# Variants of a minibinder against a Bacillota mRNA interferase

The target was an mRNA interferase from Bacillota.

Target sequence: MRTLREELFKTSYLRGDIFYADLPDQKGSEQNGLRPVVIIQNNLGNKYGRTLIVAPITSRDKKDLPVHSEIYNNSLEKDSTILLEQLTTIDKNKIKEFVGHLTRNELKKLNIALARSVGLMDLNSLEFII

Starting binder: SNTPYGFKPGMSYNEKISHMMDYYFNKGNREVEELVAAGGSEADVLRLLDEAYWEYMDEKVKHLA

Here is the predicted structure of the unmutated complex.
């Protein structure tokens, strides 16, 4: 017998997974056919949907903004920043090589940054707006 | 090099994921059943599933990244 929770994990694409992806509409990013992204979509959508909601990852020096979160794991060559203000939806066929997965702590920080980015959390108080 | 997942040369990422998921879902189902039979609470089951999720994540990174 399988639980509903276990069935949600039965997908190749899990929230917090890092892949290289071929992102569309990259103005000013001419050499970047493949960019690292993190999947931020819920796992029900990841399992049954044709598309994924992702956030790009950059190794460039960025200001410490409340809508950014950081990656320190060994999956990337450099410490990196997730840009939760630059969400995009891509077709699953744009997903390429598996890079790694966020740690538990990195995913918690991502959740806060994402909530701030989409207006679910007050940017100053760190309280959810419900 | 030798894993319980049944990997074969030439398997794609998706095929390897399918094999790993089958292993961890079967393992997780057995562990939940044993925990419930031993009188485990709903909170105990949720903790077990969370631990299994992160164990699977660590193994996925180790073998597929």
């Amino acid at each position: 017998m399988r639980t509903l929770r276990e069935e949600l994990f039965k997908t190749s694409y899990l929230r917090g997974d890092i892949f290289y992806a071929d992102l569309p509409d990259q103005k000013g990013s001419e050499q970047n056919g493949l960019r690292p992204v993190v999947i931020i979509q819920n796992n029900l959508g990841n399992k049954y949907g044709r598309t994924l909601i992702v956030a790009p990852i950059t190794s460039r020096d960025k200001k410490d903004l409340p809508v950014h979160s950081e990656i320190y794991n060994n999956s990337l060559e450099k410490d990196s920043t997730i840009l939760l203000e630059q969400l995009t939806t891509i077709d699953k066929n744009k997903i390429k090589e598996f890079v790694g997965h966020l740690t538990r702590n990195e995913l918690k920080k991502l959740n806060i940054a994402l909530a701030r980015s989409v207006g679910l959390m007050d940017l100053n108080s760190l309280e959810f707006i419900i | 090099s030798n894993t319980p997942y049944g990997f074969k040369p030439g398997m794609s990422y998706n095929e390897k994921i399918s094999h790993m998921m089958d292993y961890y879902f079967n393992k997780g189902n057995r562990e939940v059943e044993e925990l419930v039979a031993a009188g485990g609470s709903e909170a105990d089951v949720l903790r077990l599933l969370d631990e299994a999720y992160w164990e699977y994540m660590d193994e996925k990174v180790k073998h597929l990244a």

Every structure and binding outcome here came from prediction, with nothing measured.

1. The first round paired two edits in the binder's first helix, Y13M/N29W. Tyr13 had rested against the target's Phe19 and Phe98, and Asn29 had hydrogen-bonded to the target backbone at Met1. The result was a large predicted loss, leaving the starting design as the current lead. The variant could not be placed reliably on the target. Lost aromatic packing or the bulk of tryptophan might have been responsible, but the two edits were not separated.

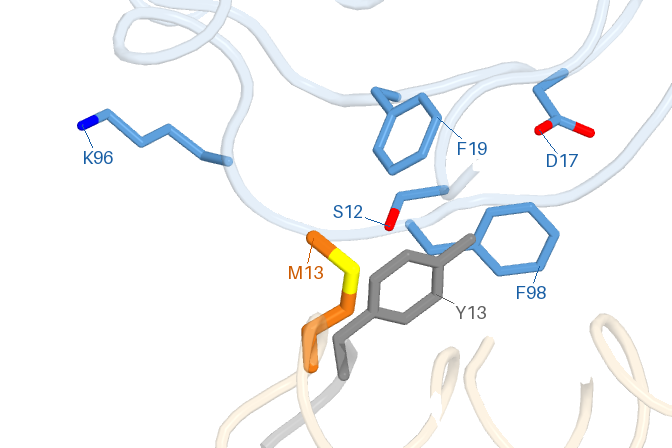
Y13M, with the old side chain in gray, the new one in orange, and target residues including Phe19 and Phe98 in blue. Only one of the repeated predictions is pictured each time, with dashes for its possible hydrogen bonds; the text counts only contacts that most of the models share.

2. K60H, in the second helix, replaced a lysine that formed a salt bridge with the target's Asp17 and lay against its Phe98. Predicted binding was sharply reduced. No dependable bound arrangement emerged, perhaps because histidine is shorter and mostly uncharged, a poor partner for the aspartate.

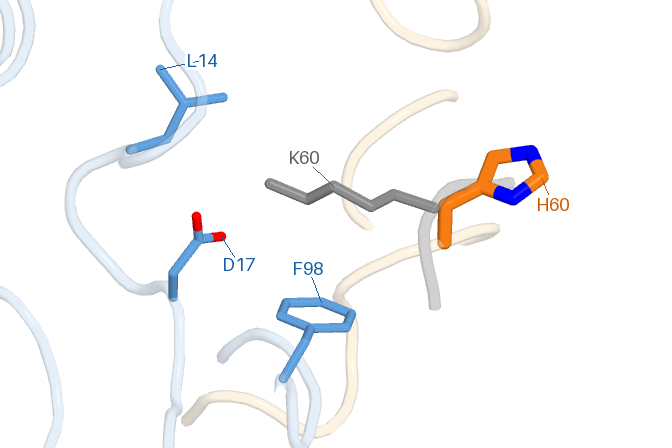
K60H, superimposed on the earlier design's pose, near target Leu14, Asp17 and Phe98.

3. Y53H changed a second-helix tyrosine that leaned on the target's Phe9. Predicted binding was essentially unchanged, and the edit was not kept. Histidine only grazed Phe9, suggesting that this particular contact contributed little.

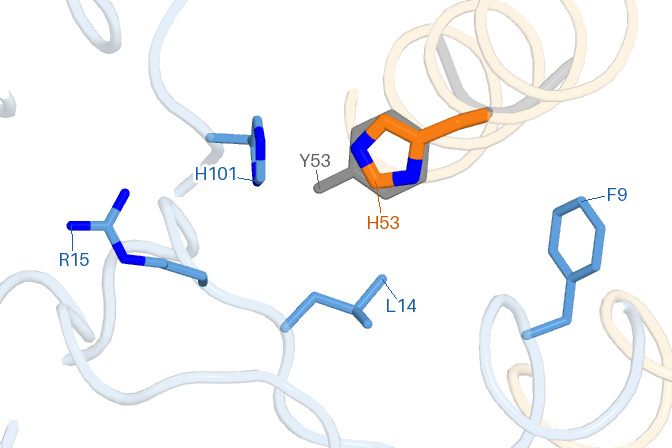
Y53H beside target Phe9, Leu14, Arg15 and His101.

4. K60M returned to the binder lysine beside target Asp17 and Phe98. This variant was expected to be a much weaker binder than the current lead, and its placement was uncertain. Methionine has roughly the reach of lysine without the charge, so a long greasy chain alone seemed insufficient.

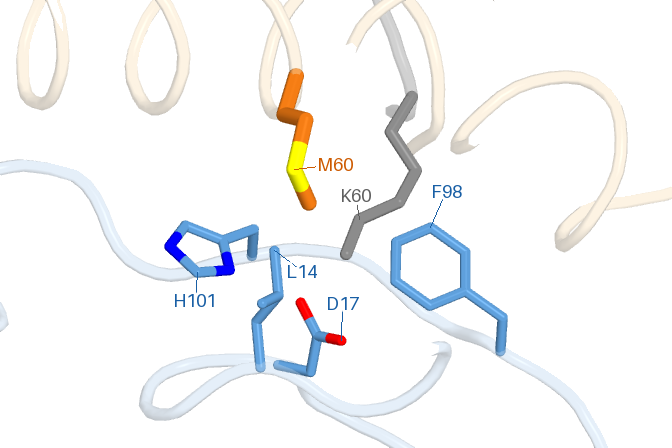
K60M with target Leu14, Asp17, Phe98 and His101.

5. W54E/K60I altered the same lysine together with the binder's Trp54, whose ring covered the target's His101, Thr103, Arg104 and Leu107. A large predicted loss followed. There was no trustworthy complex to inspect, and since a broad packing surface and a positive charge were removed together, the cost of either was unknown.

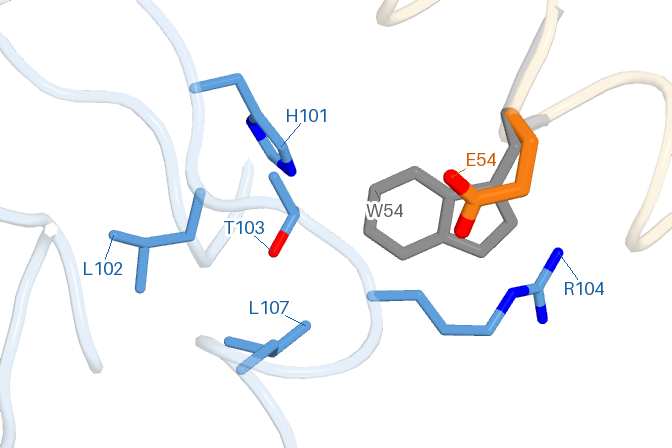
W54E, overlaid on the earlier design's pose, facing target His101, Thr103, Arg104 and Leu107.

6. K60V put a short, branched residue in place of the lysine that reached target Asp17 and Phe98. Predicted binding fell steeply, so the starting design remained the current lead. The prediction settled on no convincing binding mode, plausibly because valine offered neither length nor charge.

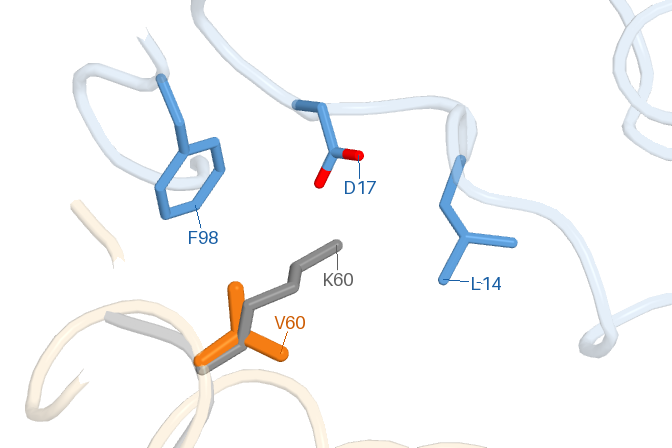
K60V, set on the earlier design's pose, near target Leu14, Asp17 and Phe98.

7. M57V shortened a second-helix methionine that touched the target's Leu14 and His101. It brought a large predicted gain, and the variant became the current lead. Val57 kept only the His101 contact, but its neighbours did more. The binder's Tyr53 now met target Leu14 and hydrogen-bonded to target Asn43, while Lys60 gained a hydrogen bond to the target backbone at Ser12. The smaller side chain probably let the helix settle more closely against this surface.

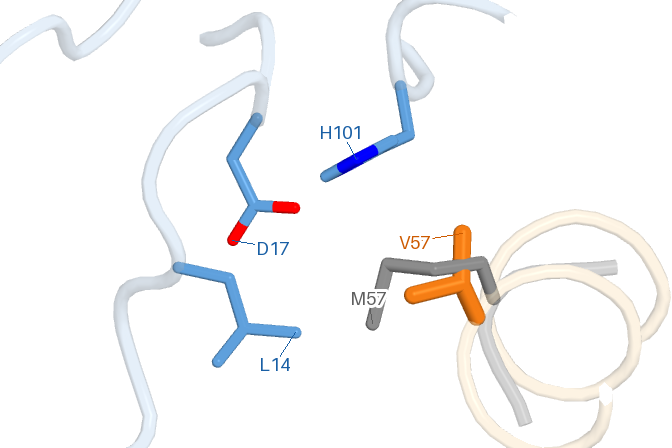
M57V next to target Leu14, Asp17 and His101.

8. A52M/K60R enlarged two second-helix residues. Ala52 had touched target Phe9, and Lys60 had engaged the target's Asp17, Phe98 and Ser12 backbone. Predicted binding improved, and both edits were carried forward. Met52 stayed on Phe9, while Arg60 retained the lysine's contacts and added target Leu14. Elsewhere, the binder's Asp22 gained a salt bridge to target Lys10, Asn29 a hydrogen bond to target Arg5, and Leu46 a contact with target Met1, although Tyr13 and Asn14 let go of target Ser12. Extra packing from either new side chain could have helped, so neither could be credited alone.

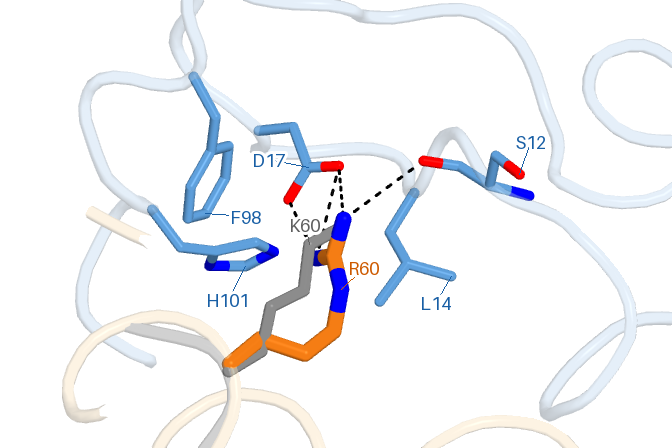
K60R among target Ser12, Leu14, Asp17, Phe98 and His101.

9. R60T exchanged the new arginine, which contacted target Ser12, Leu14, Asp17 and Phe98, for a small polar residue. The predicted loss was large, and arginine stayed. The variant had no reliable docked position. A hydroxyl on a short side chain apparently could not stand in for a long, positively charged one.

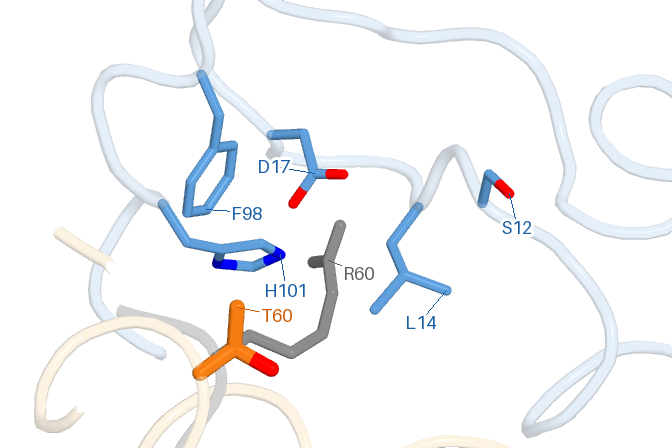
R60T, superimposed on the earlier design's pose, with target Ser12, Leu14, Asp17 and Phe98.

10. M21L/Y53M made an edit in each helix. Met21 had lain along the target's Phe9, Lys10 and Thr11, while Tyr53 had touched target Leu8 and Leu14 and hydrogen-bonded to Asn43. Predicted binding was greatly reduced, and the pair was dropped. Leu21 no longer reached Thr11, and Met53 traded the tyrosine's contacts for Phe9. The binder's Phe25 and Leu46 also came away from target Arg5 and Met1, respectively. Thinner packing along both helices was a likely cause, though each edit's share was unresolved.

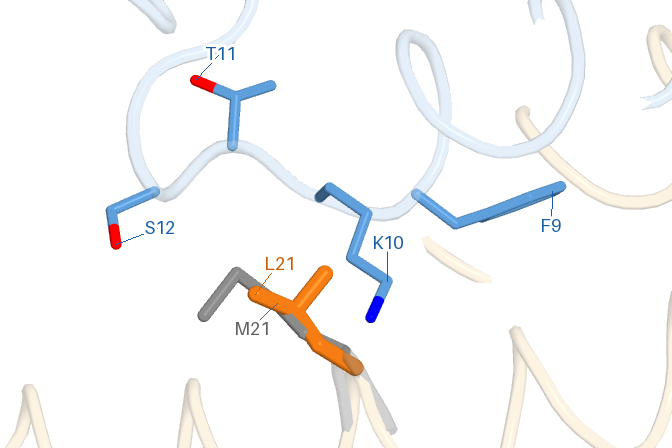
M21L alongside target Phe9, Lys10, Thr11 and Ser12.

11. I17L changed a first-helix isoleucine that only brushed the target's Ser12. The variant was expected to be a stronger binder and took over as the current lead. Leu17 made fuller contact with Ser12, probably because branching one carbon farther from the backbone put its bulk nearer that target loop.

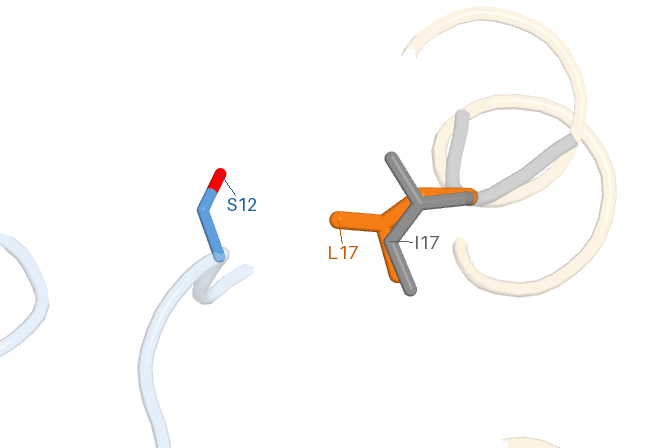
I17L opposite target Ser12.

12. Y53H came up again, now with the tyrosine against target Leu8 and Leu14 and hydrogen-bonded to Asn43. There was no appreciable predicted gain or loss, and tyrosine was retained. Histidine still touched both leucines and hydrogen-bonded to the Leu8 backbone instead, which may have offset the loss of Asn43.

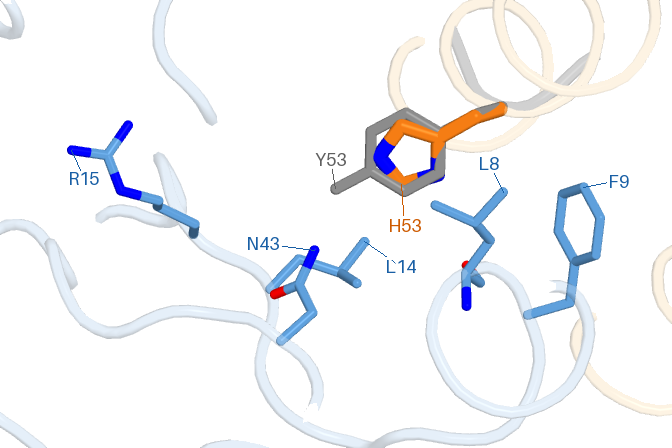
Y53H with target Leu8, Phe9, Leu14, Arg15 and Asn43.

13. M21Q/M52L replaced the binder's Met21, on target Phe9, Lys10 and Thr11, and its Met52, also on Phe9. Predicted binding held about level, and neither edit was adopted. Gln21 kept Phe9 and Lys10 and hydrogen-bonded to the Thr11 backbone, while Leu52 still met Phe9. The binder's Arg60 lost its bond to target Ser12. With the packing largely preserved, the exchange of hydrogen bonds may have evened out.

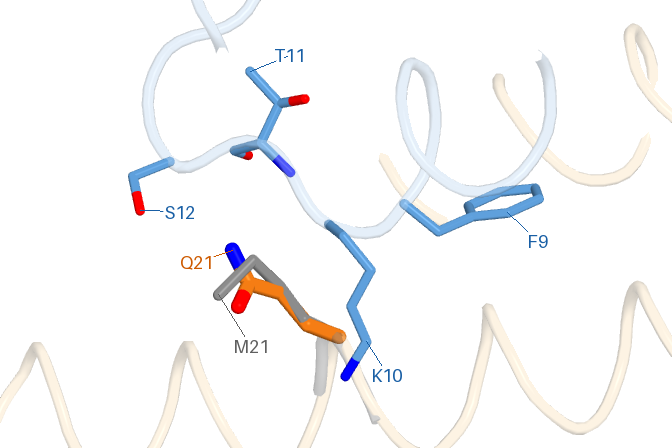
M21Q near target Phe9, Lys10, Thr11 and Ser12.

14. Y24N removed a first-helix ring that sat against the target's Phe9. The variant was expected to bind about as well as the current lead, which stayed in place. Asn24 still touched Phe9, so a large aromatic side chain seemed unnecessary here.

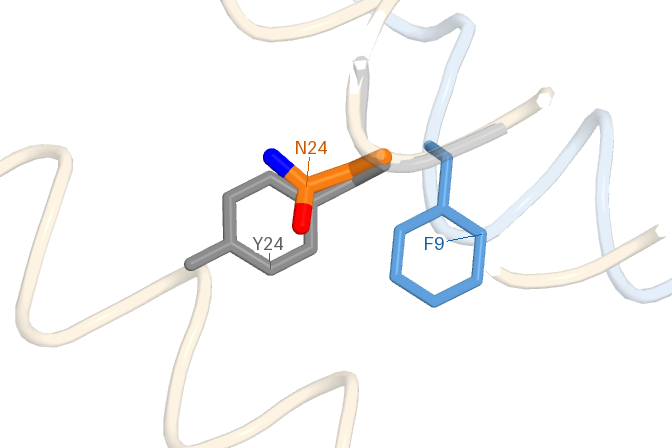
Y24N beside target Phe9.

15. Y56H changed a second-helix tyrosine spanning the target's Phe9 and Leu14. Predicted binding hardly moved, and the edit was set aside. His56 kept only Phe9, while the binder's Leu49 picked up target Leu8 and Phe9. The binder's Arg60 gained a hydrogen bond to the target backbone at Thr11 but lost its salt bridge to Asp17. That bridge therefore appeared dispensable, at least when other contacts could compensate.

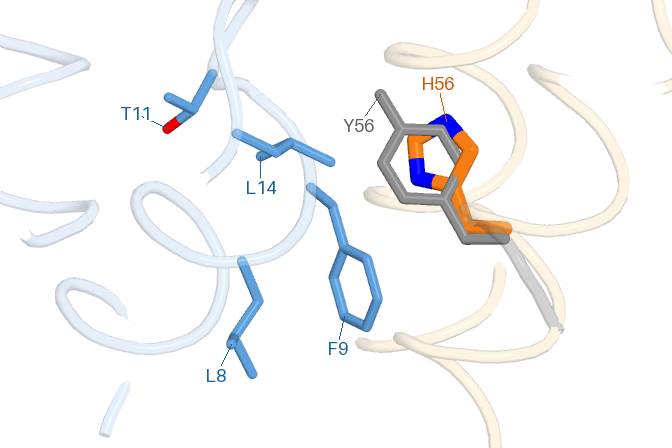
Y56H among target Leu8, Phe9, Thr11 and Leu14.

16. V32E put an acid in place of a first-helix valine that touched the target's Arg5. This round left predicted binding about the same, and valine was kept. Glu32 formed a salt bridge with Arg5 and touched target Met1. The binder's Asn29 also packed against Arg5, while Arg60 lost its bond to target Ser12. The new charge pair may have done little more than repay that loss and the cost of shedding water.

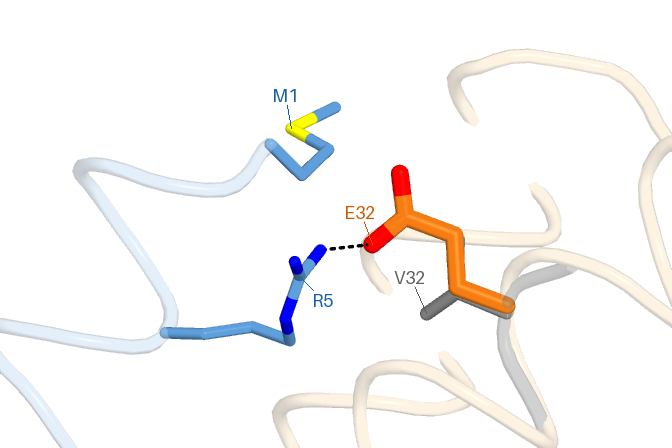
V32E with target Met1 and Arg5.

The best design overall was the one from round 11, carrying I17L/A52M/M57V/K60R. It showed a large predicted gain over the start, and its interface was modelled with confidence.

Final binder: SNTPYGFKPGMSYNEKLSHMMDYYFNKGNREVEELVAAGGSEADVLRLLDEMYWEYVDERVKHLA

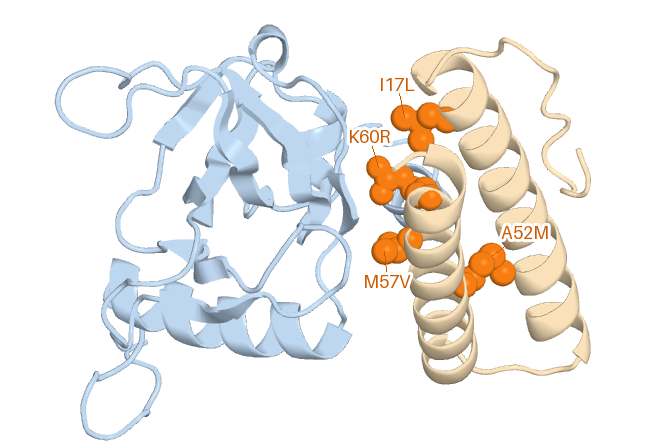
The final complex, with the target in pale blue, the binder in pale orange, and side chains that differ from the start as orange spheres.

Against this target, the predictions most clearly favored a long, positively charged side chain at binder position 60, near the target's Asp17 and Ser12 backbone. Lysine and arginine both served, whereas histidine, methionine, valine and threonine each brought a large predicted loss. They also favored compact valine over methionine at 57, against target His101, and leucine over isoleucine at 17, against target Ser12.

The binder's Trp54, on the target patch from His101 to Leu107, and Tyr13, on target Phe98, looked worth preserving, although each was changed only in a paired edit. Position 53 accepted either polar ring tried, tyrosine or histidine, while M21L/Y53M was a combination to avoid. Around target Phe9, the predictions tolerated Y24N, Y56H and M21Q/M52L, and an added salt bridge to target Arg5 earned no predicted gain.